# Side-chain edits in a nanobody modelled against elongation factor Tu

A histidine stood out among the many small and nonpolar residues of the target site, a mostly β-strand surface on elongation factor Tu from Luteimonas. The binder was a 120-residue nanobody, numbered sequentially rather than by an antibody scheme. No design was made or assayed, and all structures and binding outcomes were computed.

Target sequence: MRADIRACVHLRAQSEGGRRSAVFNHYRPNVRFLGTDGEAVATALCALRFDAEGPVEPGSTVAAHLKCEAPVALEDGSAFVLVEGGRDVGGGVVVLPPA

Starting nanobody, the initial lead: QVQLQESGGGLVQAGGSLRLSCAASGRTTDFDIYAWFRQTPGKEREFVAAIDDDEVFTLYADSVKGRLTISRGNAKNTVSLQMNVLKPDDTAVYYCAAIDFRPYGFRYYWGQGTQVTVSS

The predicted pose of the binder on its target:
């Protein structure tokens, strides 16, 4: 269950409460995975590797791979929030390849 | 109060085309991400395509690249999926999803689904 996780990731714009600065590959936020009712079902520290050539700016959407330090049971469409210091700075949706 | 409604599903022969649409009601601002997923009975839900609100970012499942195209609709809070060169394997219930990221929350909405059936 510690498989490489593919996702669409959106960083909140600074004006919407996001980060002031861009992030780079190996960005390691806490990731709060959500159930269908929006409640947290797991939280893990995950390293993100973006499908982008440079820094990822607040307000942008990008594909990424997540490698989490704890096992997470996921399905296509599972939602998650990126957390820094208790603050939600972005989120995403899991997009697994077909079985 | 926010509701997503898909339309455009139906029965089509292999090689044919359909255009799915999804519209949101109950809000005045666009979502951050729109997506399509599909599910066949007895299988897990499968990602199809995603787009951001200004159409800068798109992502497709490998199984649909070159055949299916996600786009924003002409109306606000609308997303479309143009489906060309359909195959029997594309038979599924197609779900629209919309995602809104807020400073202290996260909103994720799903439609009720529309059936697409591709006959050989």
């Amino acid at each position: 269950m510690r498989a490489d996780i593919r996702a669409c990731v959106h960083l909140r714009a600074q004006s919407e409460g996001g980060r002031r600065s861009a992030v780079f590959n190996h960005y390691r936020p806490n990731v709060r995975f959500l159930g269908t009712d929006g409640e947290a079902v797991a939280t893990a520290l995950c390293a993100l590797r973006f499908d982008a050539e440079g820094p990822v700016e607040p307000g942008s959407t990008v594909a990424a791979h997540l490698k989490c330090e704890a096992p997470v049971a996921l399905e296509d469409g599972s939602a998650f929030v990126l957390v820094e210091g208790g603050r939600d700075v972005g989120g995403g949706v899991v997009v697994l390849p077909p079985a | 109060q926010v509701q997503l409604q898909e339309s455009g599903g139906g029965l089509v022969q292999a090689g044919g085309s359909l255009r799915l649409s999804c519209a949101a009601s109950g809000r005045t601002t666009d979502f951050d991400i729109y997506a399509w997923f599909r599910q066949t009975p007895g299988k897990e839900r499968e990602f199809v395509a995603a787009i951001d609100d200004d159409e800068v970012f798109t992502l497709y499942a490998d199984s649909v690249k070159g055949r299916l195209t996600i786009s924003r609709g002409n109306a606000k809070n609308t997303v479309s999926l143009q489906m060309n060169v359909l195959k029997p394997d594309d038979t599924a219930v197609y779900y629209c999803a919309a995602i809104d990221f807020r400073p202290y929350g996260f909103r994720y909405y799903w439609g009720q689904g529309t059936q697409v059936t591709v006959s050989s």

Variant 1. Changing tyrosine 108 to threonine in CDR3 was predicted to be binding-neutral and was not kept. Threonine preserved the hydrogen bond to the backbone of target Gly77 but lost the ring's packing against Gly77 and Ala79, suggesting that the hydroxyl mattered more than the ring.

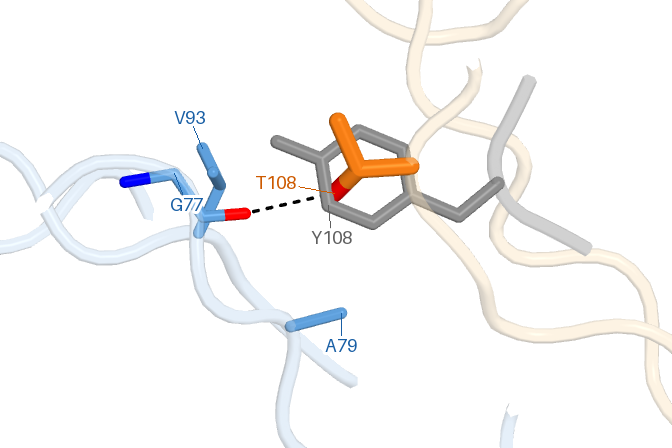
Tyrosine 108 to threonine near target Gly77, Ala79 and Val93, with the old side chain gray, the new one orange and target residues blue. In every panel, a dashed line is a polar contact in that particular model; only those that persist from model to model count as bonds in the text.

Variant 2. With leucine 59 to glutamine in CDR2 and tyrosine 104 to aspartate in CDR3, the modelled complex weakened. Leu59 had packed against target Cys8 and Ala63, which the polar glutamine only grazed. Asp104 lost the tyrosine's faint contact with target Arg12. Either edit could have been responsible.

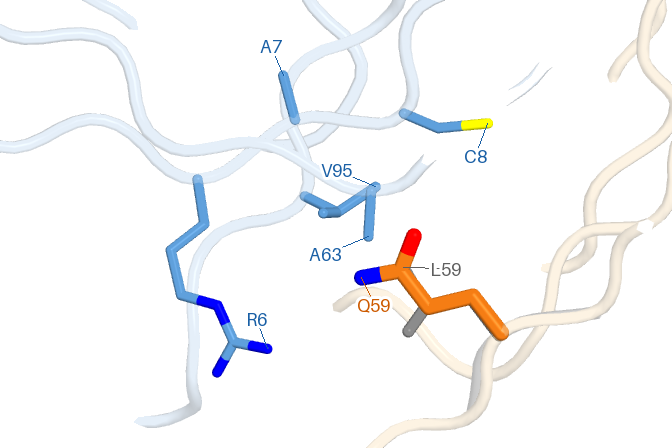
Leucine 59 to glutamine near target Arg6, Ala7, Cys8, Ala63 and Val95.

Variant 3. After phenylalanine 57 to tyrosine in CDR2, predicted affinity was sharply reduced. The ring stayed on target Thr61, Val62 and Ala63 and gained a hydrogen bond to the Ala63 backbone, but it left Cys8. Accommodating the hydroxyl may have disturbed a close nonpolar fit.

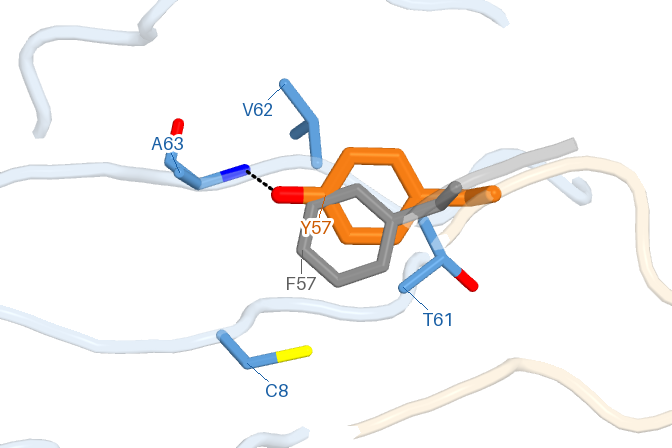
Phenylalanine 57 to tyrosine near target Cys8, Thr61, Val62 and Ala63.

Variant 4. The isoleucine 99 to valine variant, edited in CDR3, gained predicted strength and became the current lead. Ile99 had made no stable target contact, and valine only brushed target Val93. Binder Asp32 no longer lay near the like-charged target Glu16, so the benefit may have been indirect.

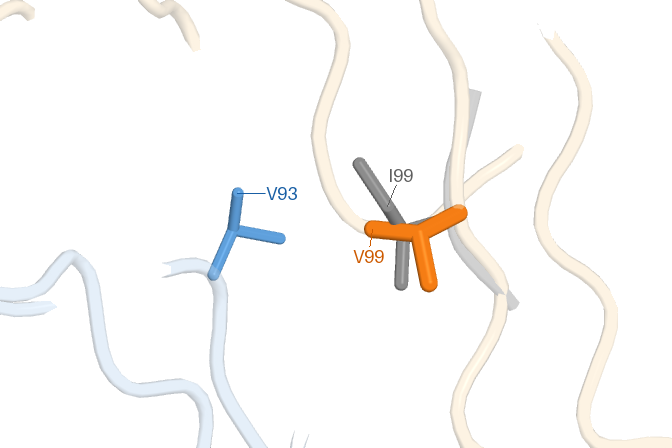
Isoleucine 99 to valine near target Val93.

Variant 5. The tyrosine 108 to phenylalanine variant was expected to bind less well than the current lead. The ring still packed against target Ala79 and Val93, but both the hydrogen bond and the packing at Gly77 disappeared. Together with the tolerated threonine, this pointed to the hydroxyl as the useful feature.

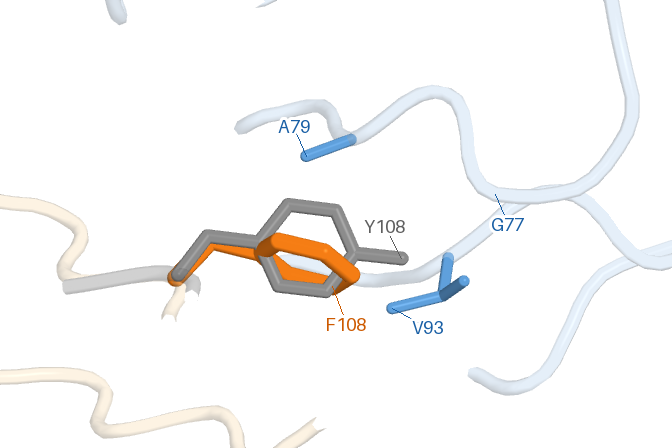
Tyrosine 108 to phenylalanine near target Gly77, Ala79 and Val93.

Variant 6. With leucine 59 to methionine, the binder was computed to perform like the current lead, which was retained. Methionine kept target Ala63 and exchanged Cys8 for Arg6 and Val95, apparently an even trade between similarly nonpolar side chains.

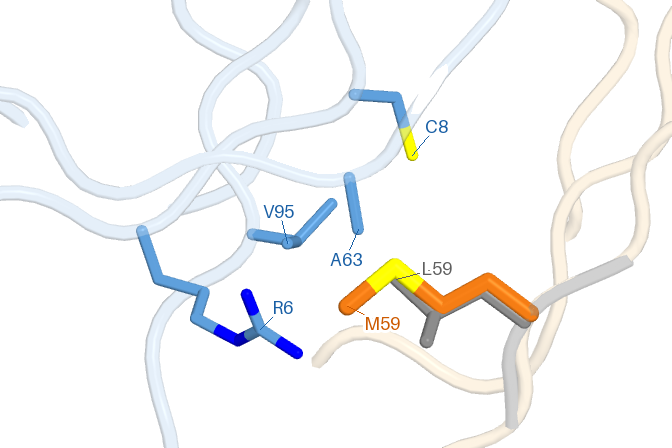
Leucine 59 to methionine near target Arg6, Cys8, Ala63 and Val95.

Variant 7. Combining phenylalanine 57 to tryptophan with leucine 59 to valine was predicted to hinder binding severely. Both original residues had rested on target Cys8 and Ala63, whereas the variant could not be placed reliably. An oversized indole was a plausible cause, but the shorter valine could not be excluded.

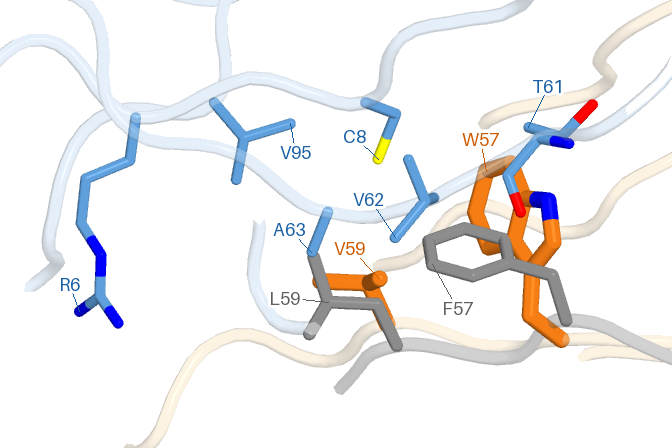
Phenylalanine 57 to tryptophan and leucine 59 to valine near target Arg6, Cys8, Thr61, Val62, Ala63 and Val95.

Variant 8. Owing to aspartate 52 to asparagine in CDR2 and phenylalanine 101 to histidine in CDR3, the modelled complex weakened. Position 52 remained against target Thr61. His101 kept target His10, Gly91 and the main-chain hydrogen bond to Arg12, while trading Gly92 for packing on Arg12 and Gly90. The more polar ring may have suited this surface less, although neither edit was isolated.

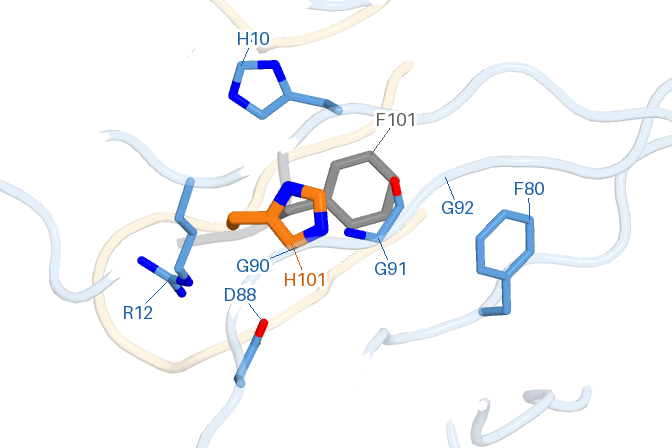
Phenylalanine 101 to histidine near target His10, Arg12, Gly90, Gly91 and Gly92.

Variant 9. Predicted affinity after phenylalanine 57 to proline was greatly reduced. The aromatic ring had covered target Cys8 and Thr61 through Ala63, and no dependable binding geometry emerged without it. Proline probably could not fill that space and may also have distorted CDR2.

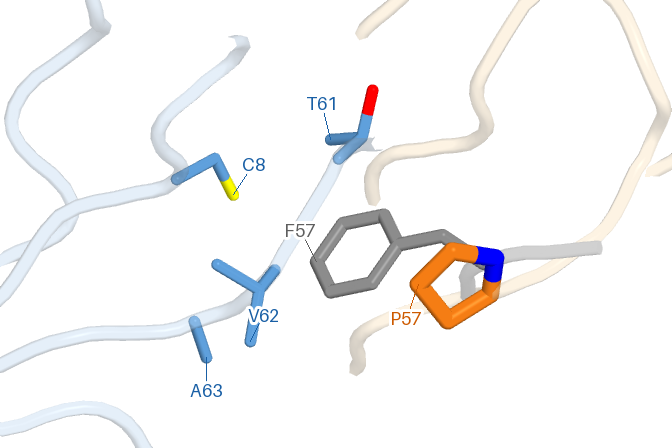
Phenylalanine 57 to proline, overlaid on the earlier design's pose, near target Cys8, Thr61, Val62 and Ala63.

Variant 10. The variant carrying phenylalanine 101 to arginine and arginine 102 to lysine lost much predicted strength against the current lead. Arg101 abandoned target His10, Gly91 and Gly92 for a salt bridge with Glu16. Lys102 lost the bridge that Arg102 had made there and bonded to target Arg12 through its main chain. The pair thus relocated a salt bridge while giving up aromatic packing.

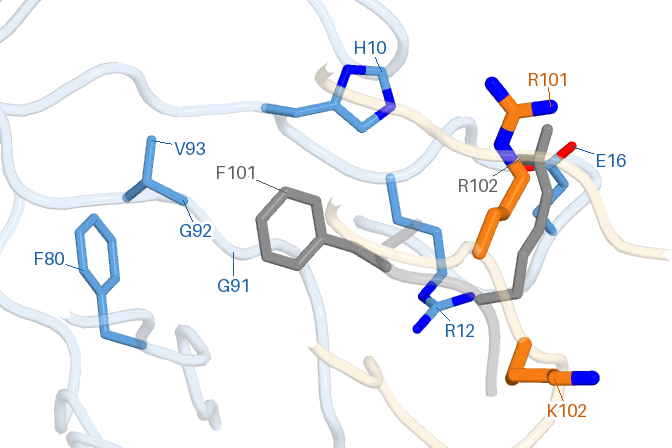
Phenylalanine 101 to arginine and arginine 102 to lysine near target His10, Arg12, Glu16, Gly91 and Gly92.

Variant 11. The phenylalanine 101 to asparagine variant was expected to bind the target less well. Asparagine formed a hydrogen bond to target Arg12 but lost the packing on His10, Gly91 and Gly92. Glycines leave the backbone exposed, and a broad ring probably covered it better than a small amide.

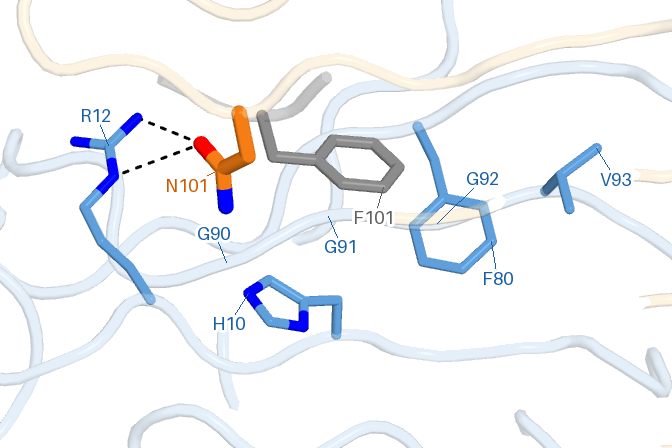
Phenylalanine 101 to asparagine near target His10, Arg12, Gly91 and Gly92.

Variant 12. With aspartate 52 to leucine and tyrosine 108 to valine, the binder fell far short of the current lead in the prediction. Leu52 added target Cys8 to its Thr61 contact, while binder Phe57 lost both, suggesting competition for space. Val108 lacked the hydroxyl for target Gly77 and scarcely reached it or Ala79. The two effects could not be separated.

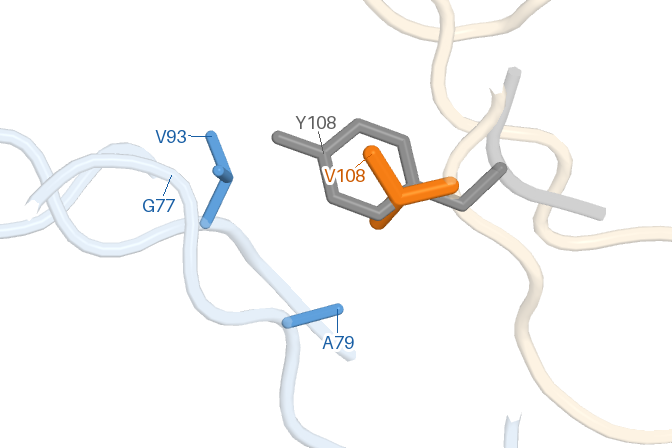
Tyrosine 108 to valine near target Gly77, Ala79 and Val93.

Variant 13. Changing phenylalanine 106 to alanine in CDR3 was predicted to help binding, and this design became the current lead. The ring had packed against target Leu34 and Ala79, whereas alanine only skimmed Leu34 and Val81. However, binder Gly105 gained a main-chain hydrogen bond to target Asp88, and Pro103 replaced Phe101 in bonding to target Arg12. Removing bulk may have let the loop settle.

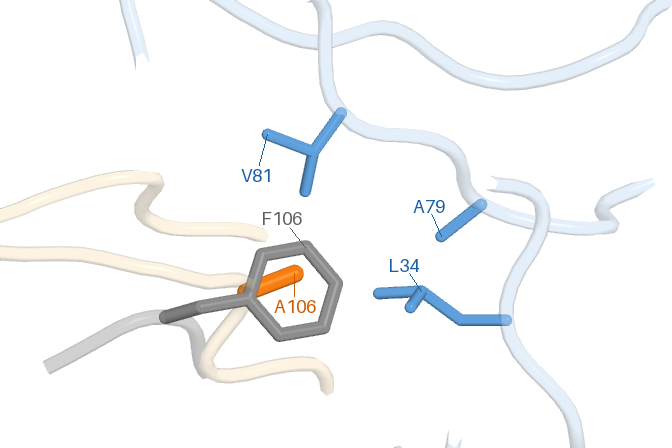
Phenylalanine 106 to alanine near target Leu34, Ala79 and Val81.

Variant 14. With aspartate 52 to serine and arginine 102 to proline, the modelled complex strengthened, and both edits were carried forward. Serine stayed against target Thr61, while proline gave up the Glu16 salt bridge and only brushed Arg12. Binder Phe101 took back the Arg12 hydrogen bond from Pro103 and extended onto target Val81 and Gly90. Proline may have stiffened the loop favorably, but neither edit was examined alone.

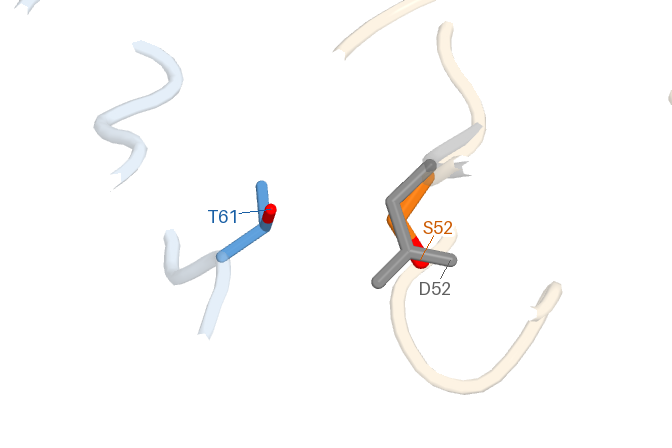
Aspartate 52 to serine near target Thr61.

Variant 15. After the reversion of alanine 106 to phenylalanine, predicted affinity was sharply reduced. The ring packed against target Leu34, Ala79 and Val81, but binder Phe101, Pro103 and Tyr104 lost their packing on target Val81, Arg12 and Arg32, respectively. Bulk here again appeared to compromise the rest of CDR3.

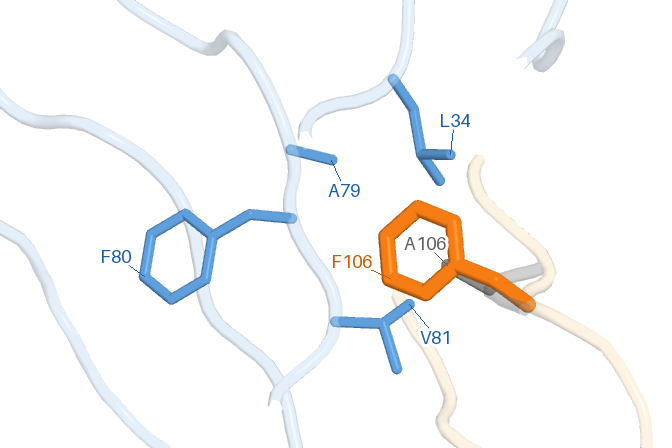
Alanine 106 to phenylalanine near target Leu34, Ala79, Phe80 and Val81.

Variant 16. The glycine 105 to histidine variant lost much predicted strength against the current lead. Histidine made only marginal contact with target Leu34 and Val81, and the main-chain bond to Asp88 passed to binder Tyr104. Farther away, binder Ile33 left target Cys8 and His10, and binder Arg45 lost its salt bridge to Glu75. The loop probably depended on glycine's small size or flexibility.

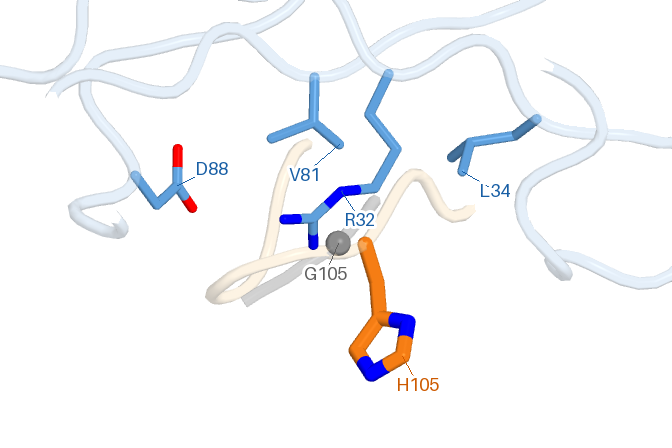
Glycine 105 to histidine near target Arg32, Leu34, Val81 and Asp88.

Variant 17. The aspartate 32 to tyrosine variant, edited in CDR1, was expected to bind far less well. Asp32 had rested against target His10, but tyrosine found no lasting contact and the nanobody shifted. Binder Ile33 left target His10 and Thr61, and binder Phe37 left Gly77. The larger side chain may not have fitted the original arrangement.

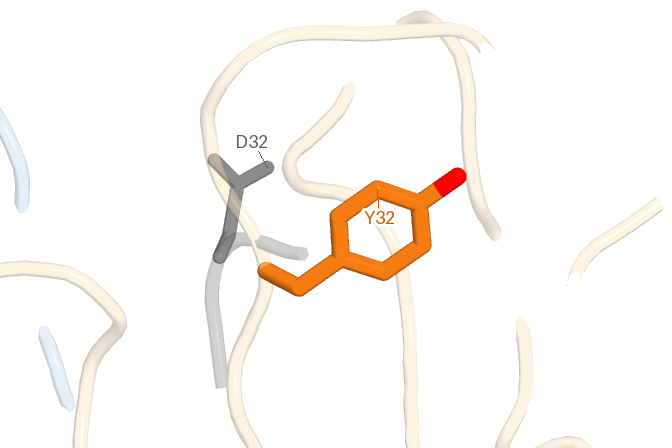
Aspartate 32 to tyrosine, with the old binder overlaid on the new pose and no target residue close enough to draw.

Variant 18. With phenylalanine 101 to arginine alone, the binder was computed to underperform the current lead by a wide margin. Phe101 had spanned target His10, Arg12, Val81 and Gly90 through Gly92, and the variant yielded no trustworthy pose. A flexible, charged side chain was probably a poor substitute for the ring, particularly beside the positive Arg12.

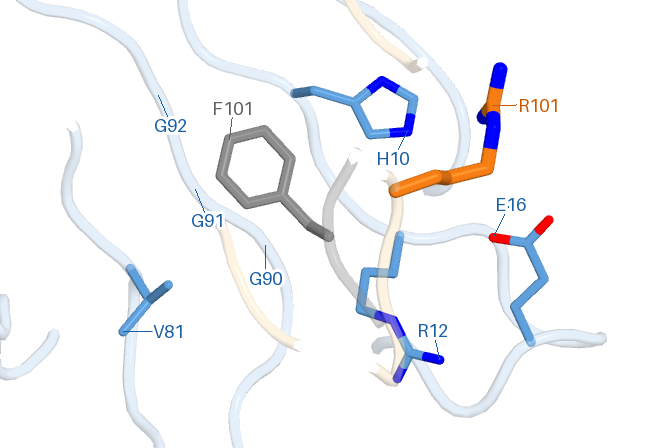
Phenylalanine 101 to arginine, overlaid on the earlier design's pose, near target His10, Arg12, Glu16, Val81 and Gly90 through Gly92.

The best design was variant 14, which carried aspartate 52 to serine, isoleucine 99 to valine, arginine 102 to proline and phenylalanine 106 to alanine. Its interface was modelled with confidence, and its predicted binding far exceeded that of the starting nanobody.

Final sequence: QVQLQESGGGLVQAGGSLRLSCAASGRTTDFDIYAWFRQTPGKEREFVAAISDDEVFTLYADSVKGRLTISRGNAKNTVSLQMNVLKPDDTAVYYCAAVDFPPYGARYYWGQGTQVTVSS

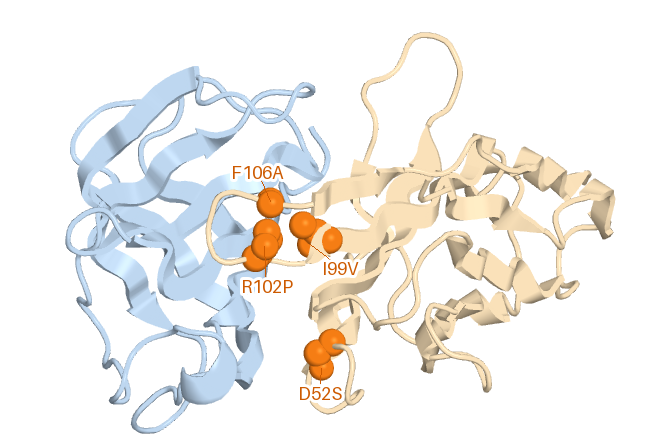
The final complex, with the target pale blue, the binder pale orange and side chains that differ from the start as orange spheres.

Overall, the predictions favored two phenylalanines on the binder: Phe57 over target Cys8 and Thr61 through Ala63, and Phe101 over target His10 and the glycine-rich strand. They also favored a hydroxyl at binder position 108 for the Gly77 backbone, and Asp32 beside target His10. Binder Ile33 and the framework residues Phe37, Arg45, Phe47 and Trp110 completed the interface, with the framework centered on target Glu75 through Gly77, but these were never varied.

Elsewhere on the binder, the predictions preferred compact residues: valine at 99, glycine at 105, alanine at 106, and serine at 52 paired with proline at 102. Leucine and methionine served about equally at 59. The changes to avoid were replacing either key phenylalanine, removing the hydroxyl at 108, and placing bulky rings at 32, 105 or 106.